Q: The target is 1,4-dihydroxy-2-naphthoyl-CoA hydrolase from Pseudomonadota.

Target sequence: MTQKAYETPIDIRYRDTDSMGHVSSPIYYDYMQSAYLEYMHDLLKLPKSEKLPHIMVKTSCDYVSQALYGDHLVVLSRVTKFGGKSFEMQHEMRLGDADGRVVANAASTHVMFDYEKQATYPVPDEFKTAVAALQEPVAMHEPA

Starting minibinder: MPRRFRVEIEMLLPNGDYYIVTFTGEEDLSIEEVIEFVREIFPGYDYEYEKYDDRYVVYLKRR

Co-folded model of the target and the binder:
């Protein structure tokens, strides 16, 4: 792994699991959203009470293996691509730590959105610079 | 051995009124599993679905 990921620890609660002790599949969507929120509130220096200026318009999740109550998860998130008004993220969900077994691989696509103007806007250069600083001291991987 | 499958969720309009959810698996997913997932994530939506050989496609409309 040449790029540094933002790490979000997840405490698996008993209510996250089904009667067999496995984290139910929809809950992983909540873990991805939590990781996105933690990343972006840290990146933008916004309090958690403030709405992020993005709309999540697409997600995907590949369910690879299961996690149990009592396990610890970490979500490893990074911005992987900038469009004109959008960006994409990858979220790896692993047991224990960054080297643990993969439980799920997720991706999300977000569009920059100004809620006061009710309009999309271009990804600011300041946003791209902040992402680069957070994810790696070396250059970010930016597909066109 | 854990089942591998993929779920894709796409918002069709930027207001959240309509979604498409696609379930693709290496093993057969049951319609009951698909609907349980959709009901958990999308309470308050009506749904219709289509089954193809390799996937389910669920169309969601906010009530």
């Amino acid at each position: 792994m040449t790029q540094k990921a933002y790490e979000t620890p997840i405490d698996i609660r008993y209510r996250d699991t089904d009667s067999m002790g496995h984290v139910s599949s929809p809950i992983y969507y909540d873990y991805m959203q939590s990781a996105y929120l933690e990343y972006m509130h840290d990146l933008l220096k916004l309090p958690k009470s403030e709405k992020l200026p993005h709309i999540m318009v697409k997600t995907s999740c590949d369910y690879v293996s299961q996690a149990l109550y009592g396990d610890h998860l970490v979500v490893l998130s990074r911005v992987t691509k900038f469009g004109g008004k959008s960006f994409e993220m990858q979220h790896e969900m692993r047991l224990g730590d960054a080297d643990g077994r993969v439980v799920a691989n997720a991706a999300s696509t977000h569009v920059m959105f100004d809620y006061e103007k009710q309009a999309t806007y271009p990804v600011p250069d300041e946003f791209k610079t902040a992402v680069a600083a957070l994810q790696e001291p070396v250059a970010m991987h930016e597909p066109a | 051995m854990p089942r591998r499958f993929r779920v894709e969720i796409e918002m069709l309009l930027p207001n959240g009124d309509y979604y498409i959810v696609t379930f693709t698996g290496e093993e057969d997913l049951s319609i009951e599993e698909v609907i349980e997932f959709v009901r958990e994530i999308f309470p308050g939506y009506d749904y219709e679905y289509e089954k193809y050989d390799d996937r389910y496609v669920v169309y969601l409309k906010r009530r």

A: All structures and binding effects described here are computed predictions, not laboratory measurements.

Q: What does I9H do, in the binder's first strand?

A: Predicted affinity decreases sharply. The binder's Ile9 rests against the target's Tyr29 and makes a backbone hydrogen bond with its Thr59. With histidine, no reliable bound arrangement emerges. A polar ring probably suits this spot less well than a branched hydrocarbon.

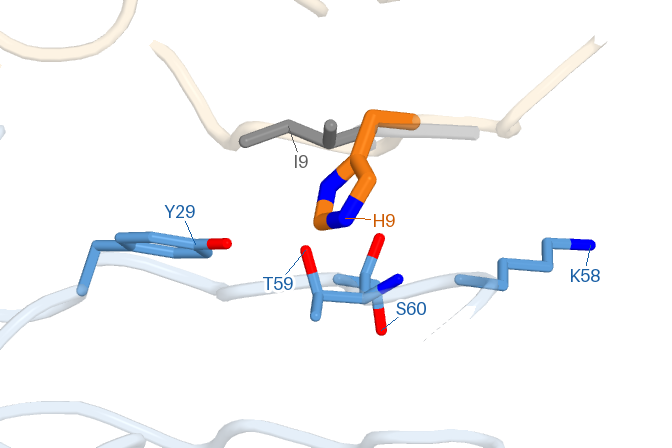
I9H overlaid on the earlier pose, with the old side chain gray, the new one orange, and target Tyr29, Lys58, Thr59 and Ser60 blue. Each close-up shows one of several predicted models, with close polar atoms joined by dashes; the text goes by what most predictions agree on, which may be fewer bonds.

Q: How about R3W together with F5D?

A: The pair brings a large decrease in predicted affinity. The binder's Arg3, in a loop, only grazes target Tyr63, while Phe5 lies against that tyrosine and hydrogen-bonds to its backbone. The mutant cannot be placed with confidence. Trading a hydrophobic ring for a charge is a plausible cause, but the swaps are not separated.

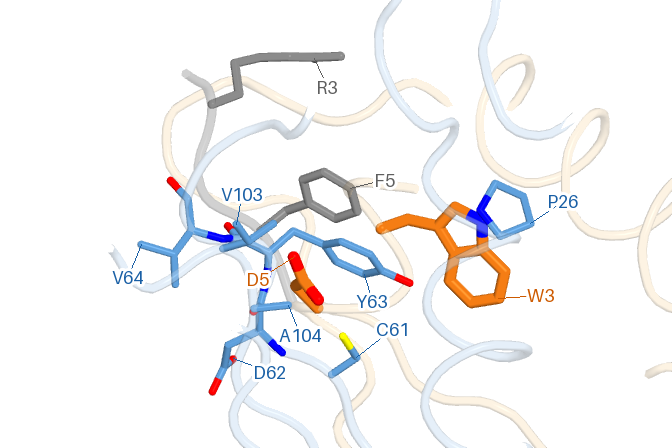
R3W and F5D overlaid on the earlier pose, near target Pro26, Asp62, Tyr63 and Val64.

Q: And V7F, on the first strand?

A: Predicted affinity decreases. The binder's Val7 touches target Tyr63 and pairs with the backbone of Cys61. Phenylalanine keeps both contacts and adds packing against target Tyr29 and Cys61, while binder Arg4 loses touch with target Val64. The bulkier ring may strain the fit, so extra contacts need not help.

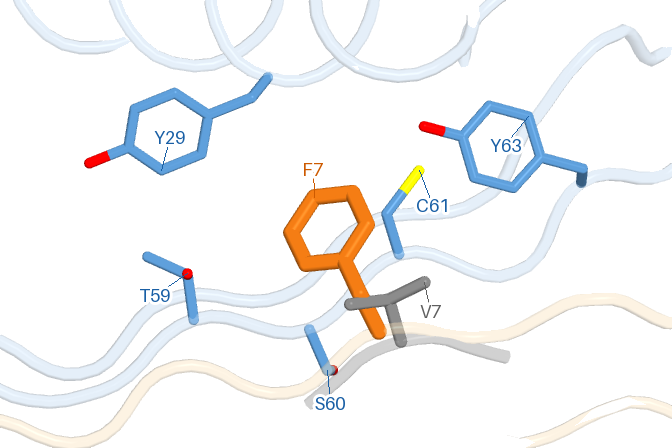
V7F beside target Tyr29, Cys61 and Tyr63.

Q: What happens with I9D?

A: There is a steep decrease in predicted affinity. Where the binder's isoleucine met target Tyr29 and Thr59, aspartate leaves no trustworthy complex. Burying a carboxylate is costly, and together with histidine this suggests the position needs a nonpolar side chain.

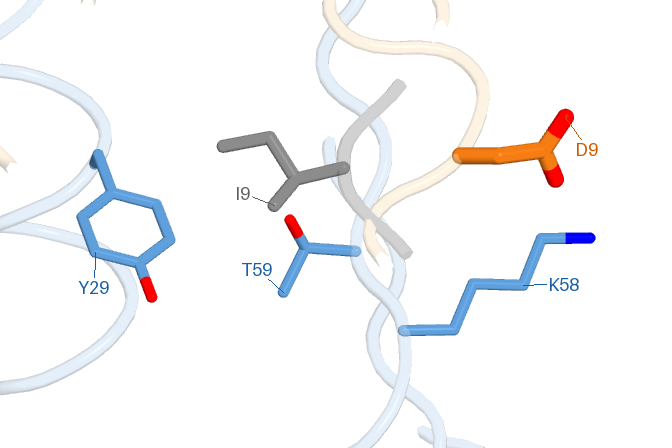
I9D overlaid on the earlier pose, with target Tyr29, Lys58 and Thr59.

Q: What about two tyrosines, F5Y and I41Y?

A: Predicted affinity decreases greatly. In the running best, still the starting design, Phe5 meets target Tyr63, and Ile41, on the first helix, leans on target Pro26 and Tyr29. The mutant's placement is uncertain. Added bulk or buried hydroxyls could be responsible, at either position.

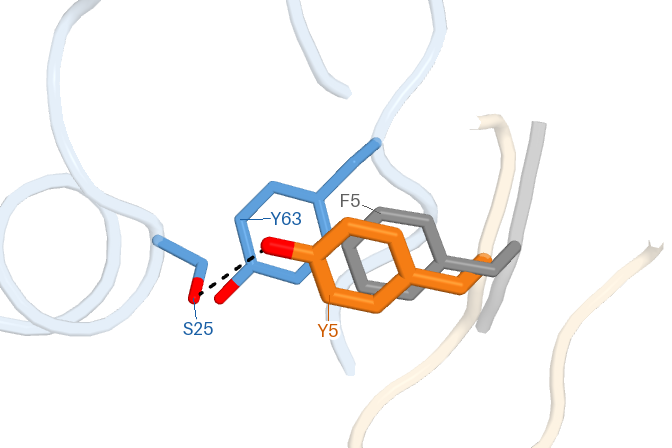
F5Y near target Ser25 and Tyr63.

Q: How does F37N fare, on that helix?

A: It causes a large decrease in predicted affinity. The binder's Phe37 covers Ser25 and Pro26 on a target helix. Asparagine still touches Pro26 and hydrogen-bonds to Ser25, while binder Arg4 loses target Val64. The new bond apparently cannot replace the ring's broad packing surface.

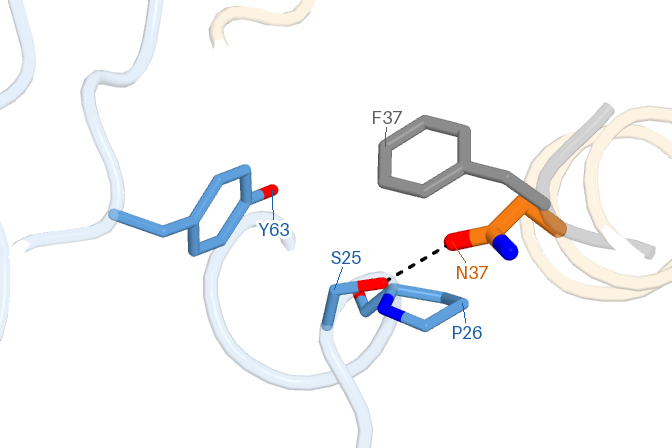
F37N with target Ser25, Pro26 and Tyr63.

Q: And F37M at the same position?

A: Again predicted affinity decreases sharply. The ring's contacts with target Ser25 and Pro26 give way to an unresolved binding mode. Methionine is hydrophobic but flexible, which suggests that a flat, rigid shape matters here too.

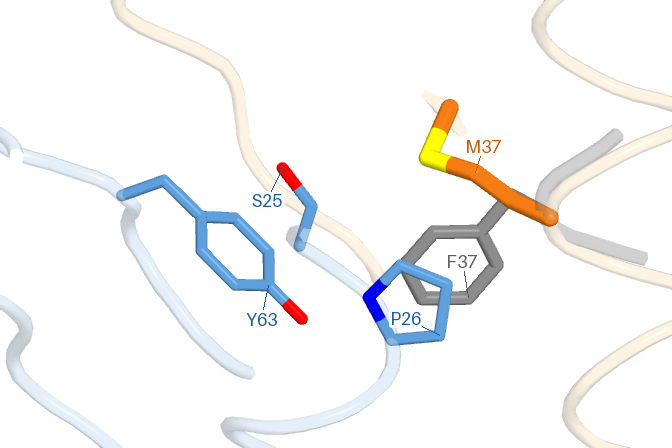
F37M with target Ser25, Pro26 and Tyr63.

Q: What comes of E8A with M11V, both on the first strand?

A: Predicted affinity decreases by a wide margin. The binder's Glu8 only brushes target Thr59 and Ser60, but its Met11 lies across target Ile55 and Val57 and bonds to the latter's backbone. The mutant has no dependable pose. Valine may be too short for that hydrophobic patch, though E8A could contribute.

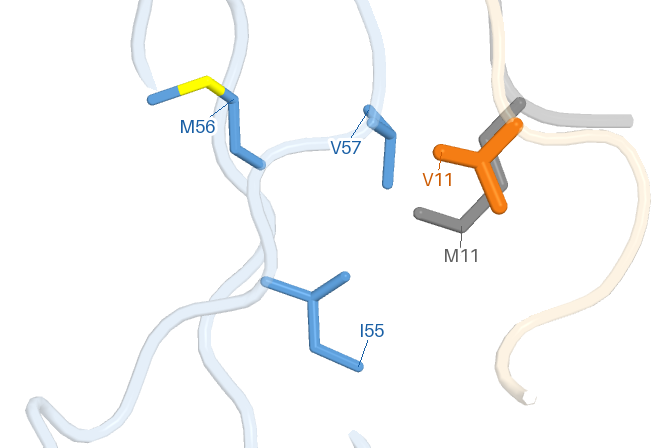
M11V beside target Ile55, Met56 and Val57.

Q: And R6N with V7A?

A: This mutant shows a large decrease in predicted affinity. The binder's Arg6 forms a salt bridge with target Asp62 and a hydrogen bond with Ser60, while its Val7 touches target Tyr63. After the swaps, the docking is unreliable. Asparagine lacks the positive charge and alanine offers less packing, and either loss could matter.

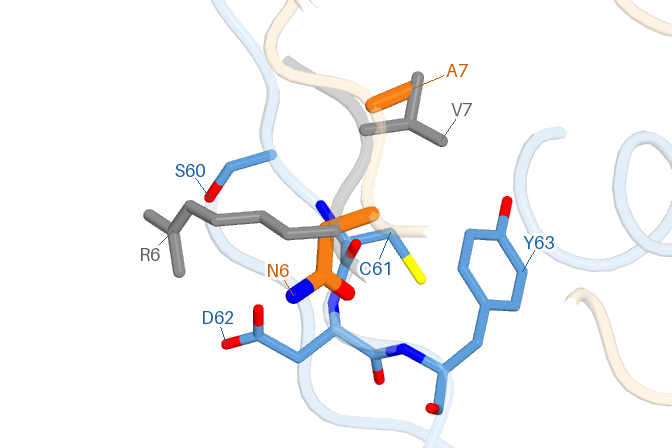
R6N and V7A overlaid on the earlier pose, with target Ser60, Cys61, Asp62 and Tyr63.

Q: What does E40H do, on the first helix?

A: Predicted affinity increases, and this mutant becomes the running best. The binder's Glu40 rests on target Pro26. Histidine keeps that contact and adds a hydrogen bond to target Asp30. Near an acidic residue, a hydrogen-bond donor is probably a better neighbour than another negative charge.

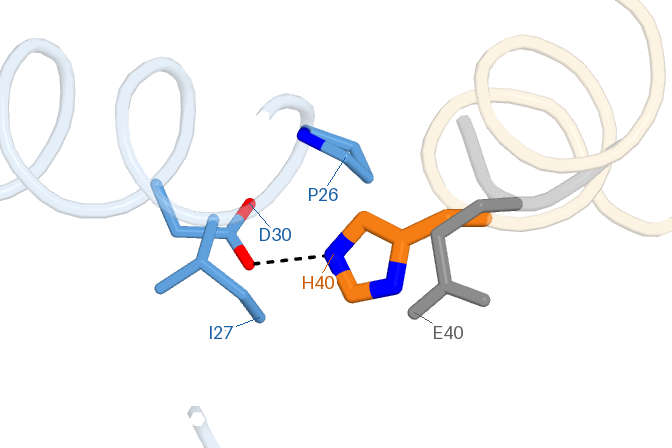
E40H near target Pro26, Ile27 and Asp30.

Q: With His40 carried forward, what about E10P?

A: Predicted affinity decreases steeply. The binder's Glu10 hardly meets target Val57 and Lys58, yet proline leaves no credible complex. The likely reason lies in the backbone: proline lacks an amide hydrogen and can distort a strand, here between binder Ile9 and Met11, which both pair with the target.

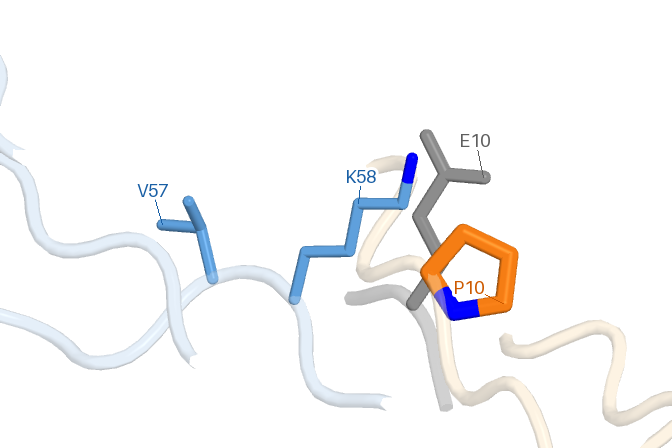
E10P beside target Val57 and Lys58.

Q: And P14L, in the loop after that strand?

A: The swap increases predicted affinity and joins E40H in the running best. The binder's Pro14 just skims target Ile55, whereas leucine settles against it. The longer hydrocarbon seems to extend the hydrophobic patch that binder Met11 already covers.

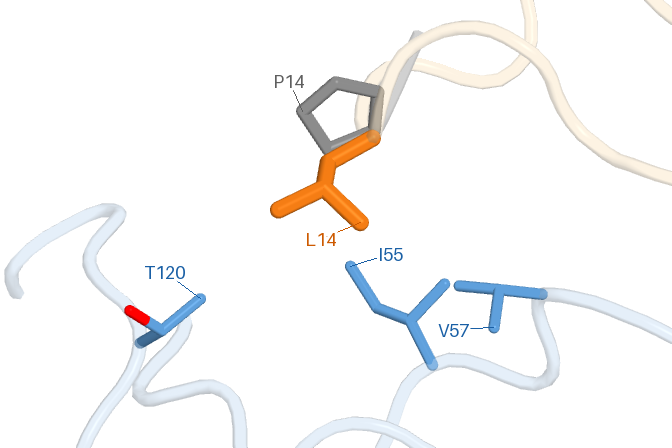
P14L with target Ile55, Val57 and Thr120.

Q: How do E8L and I9Y fare together?

A: They produce a large decrease in predicted affinity. The binder's Glu8 is peripheral, while its Ile9 engages target Tyr29 and Thr59, and the mutant's contacts cannot be read reliably. Tyrosine may be too big or too polar, consistent with the other swaps at position 9, although E8L is not ruled out.

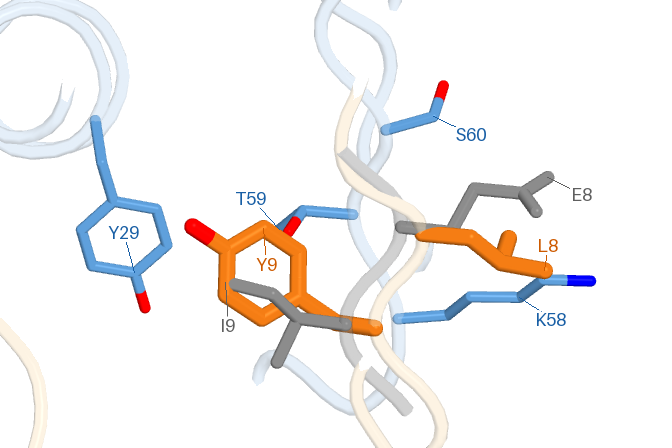
E8L and I9Y overlaid on the earlier pose, with target Tyr29, Lys58, Thr59 and Ser60.

Q: What about F37Y with E48R?

A: Predicted affinity increases, so both swaps enter the running best. By this stage the binder's Phe37 touches target Tyr63 as well as Ser25 and Pro26. Tyrosine preserves that packing and adds a hydrogen bond to Tyr63. Binder position 48, on the third strand, makes no lasting target contact before or after. Keeping the ring while adding a hydroxyl is an appealing explanation, but its effect is not isolated from E48R.

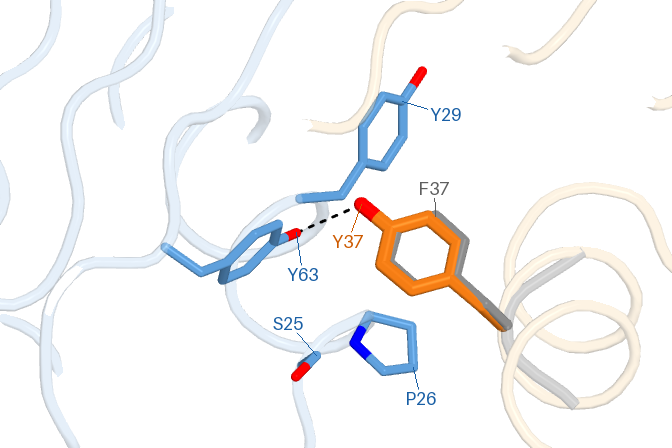
F37Y among target Ser25, Pro26, Tyr29 and Tyr63.

Q: What happens with I41P, on the first helix?

A: Predicted affinity decreases, and the binder keeps Ile41. Both side chains touch target Tyr29, and binder Pro2 even gains a contact with target Ser65, so the contacts do not explain the result. Proline may disturb the helix.

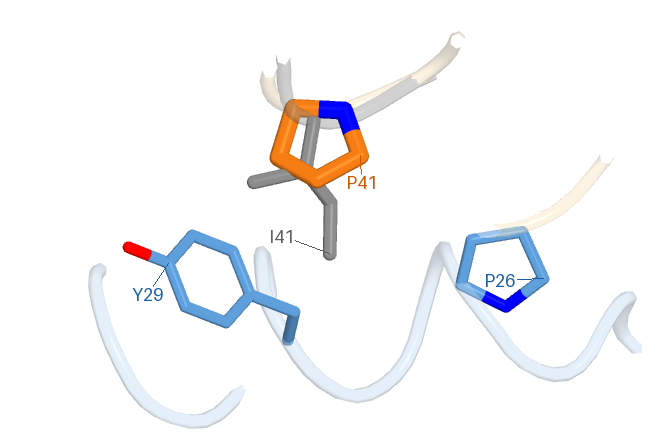
I41P near target Pro26 and Tyr29.

Q: And F5L?

A: Predicted affinity is essentially unchanged, and the running best retains Phe5. Leucine preserves both the packing and the backbone hydrogen bond with target Tyr63, so an aromatic ring seems optional here. Binder Arg4 loses target Val64 at no evident cost.

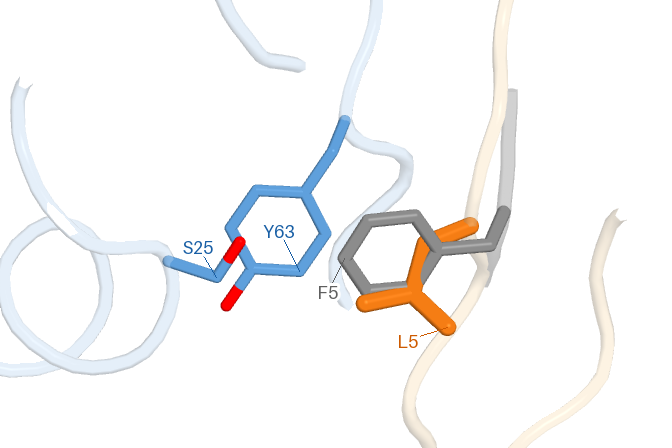
F5L near target Ser25 and Tyr63.

Q: Which design is best overall?

A: The one carrying P14L, F37Y, E40H and E48R. Its predicted affinity increases greatly over the start, and its interface is modelled with confidence.

Final sequence: MPRRFRVEIEMLLLNGDYYIVTFTGEEDLSIEEVIEYVRHIFPGYDYRYEKYDDRYVVYLKRR

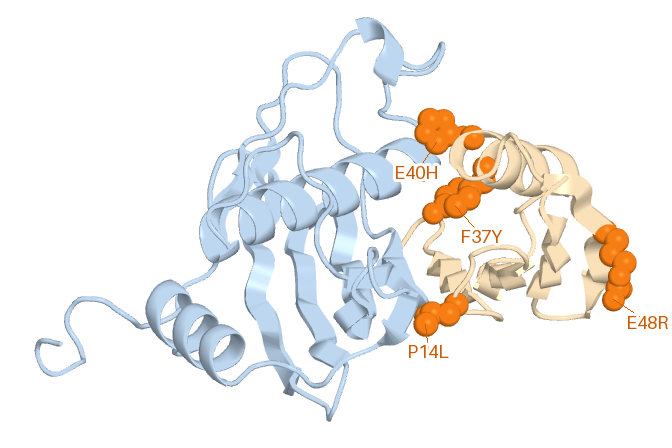
The whole final complex, with the target pale blue, the binder pale orange, and side chains that differ from the start as orange spheres.

Q: What does this target want from a binder?

A: The predictions favor a strand whose positions 5, 7, 9 and 11 pair with the backbone of target Tyr63, Cys61, Thr59 and Val57. Their side chains are hydrophobic and sized to fit: phenylalanine or leucine at 5, valine at 7, isoleucine at 9 and methionine at 11. Binder Arg6 complements target Asp62, though neither it nor Met11 is changed alone. Leucine at binder position 14 adds cover over target Ile55.

On the binder's helix, they favor an aromatic ring at 37 over target Ser25 and Pro26, with tyrosine also bonding to target Tyr63. They also favor histidine at 40 facing target Asp30, and isoleucine at 41 against target Tyr29. They disfavor polar or charged residues at 9, a bulky ring at 7, loss of the ring at 37, and proline within the pairing strand or at 41.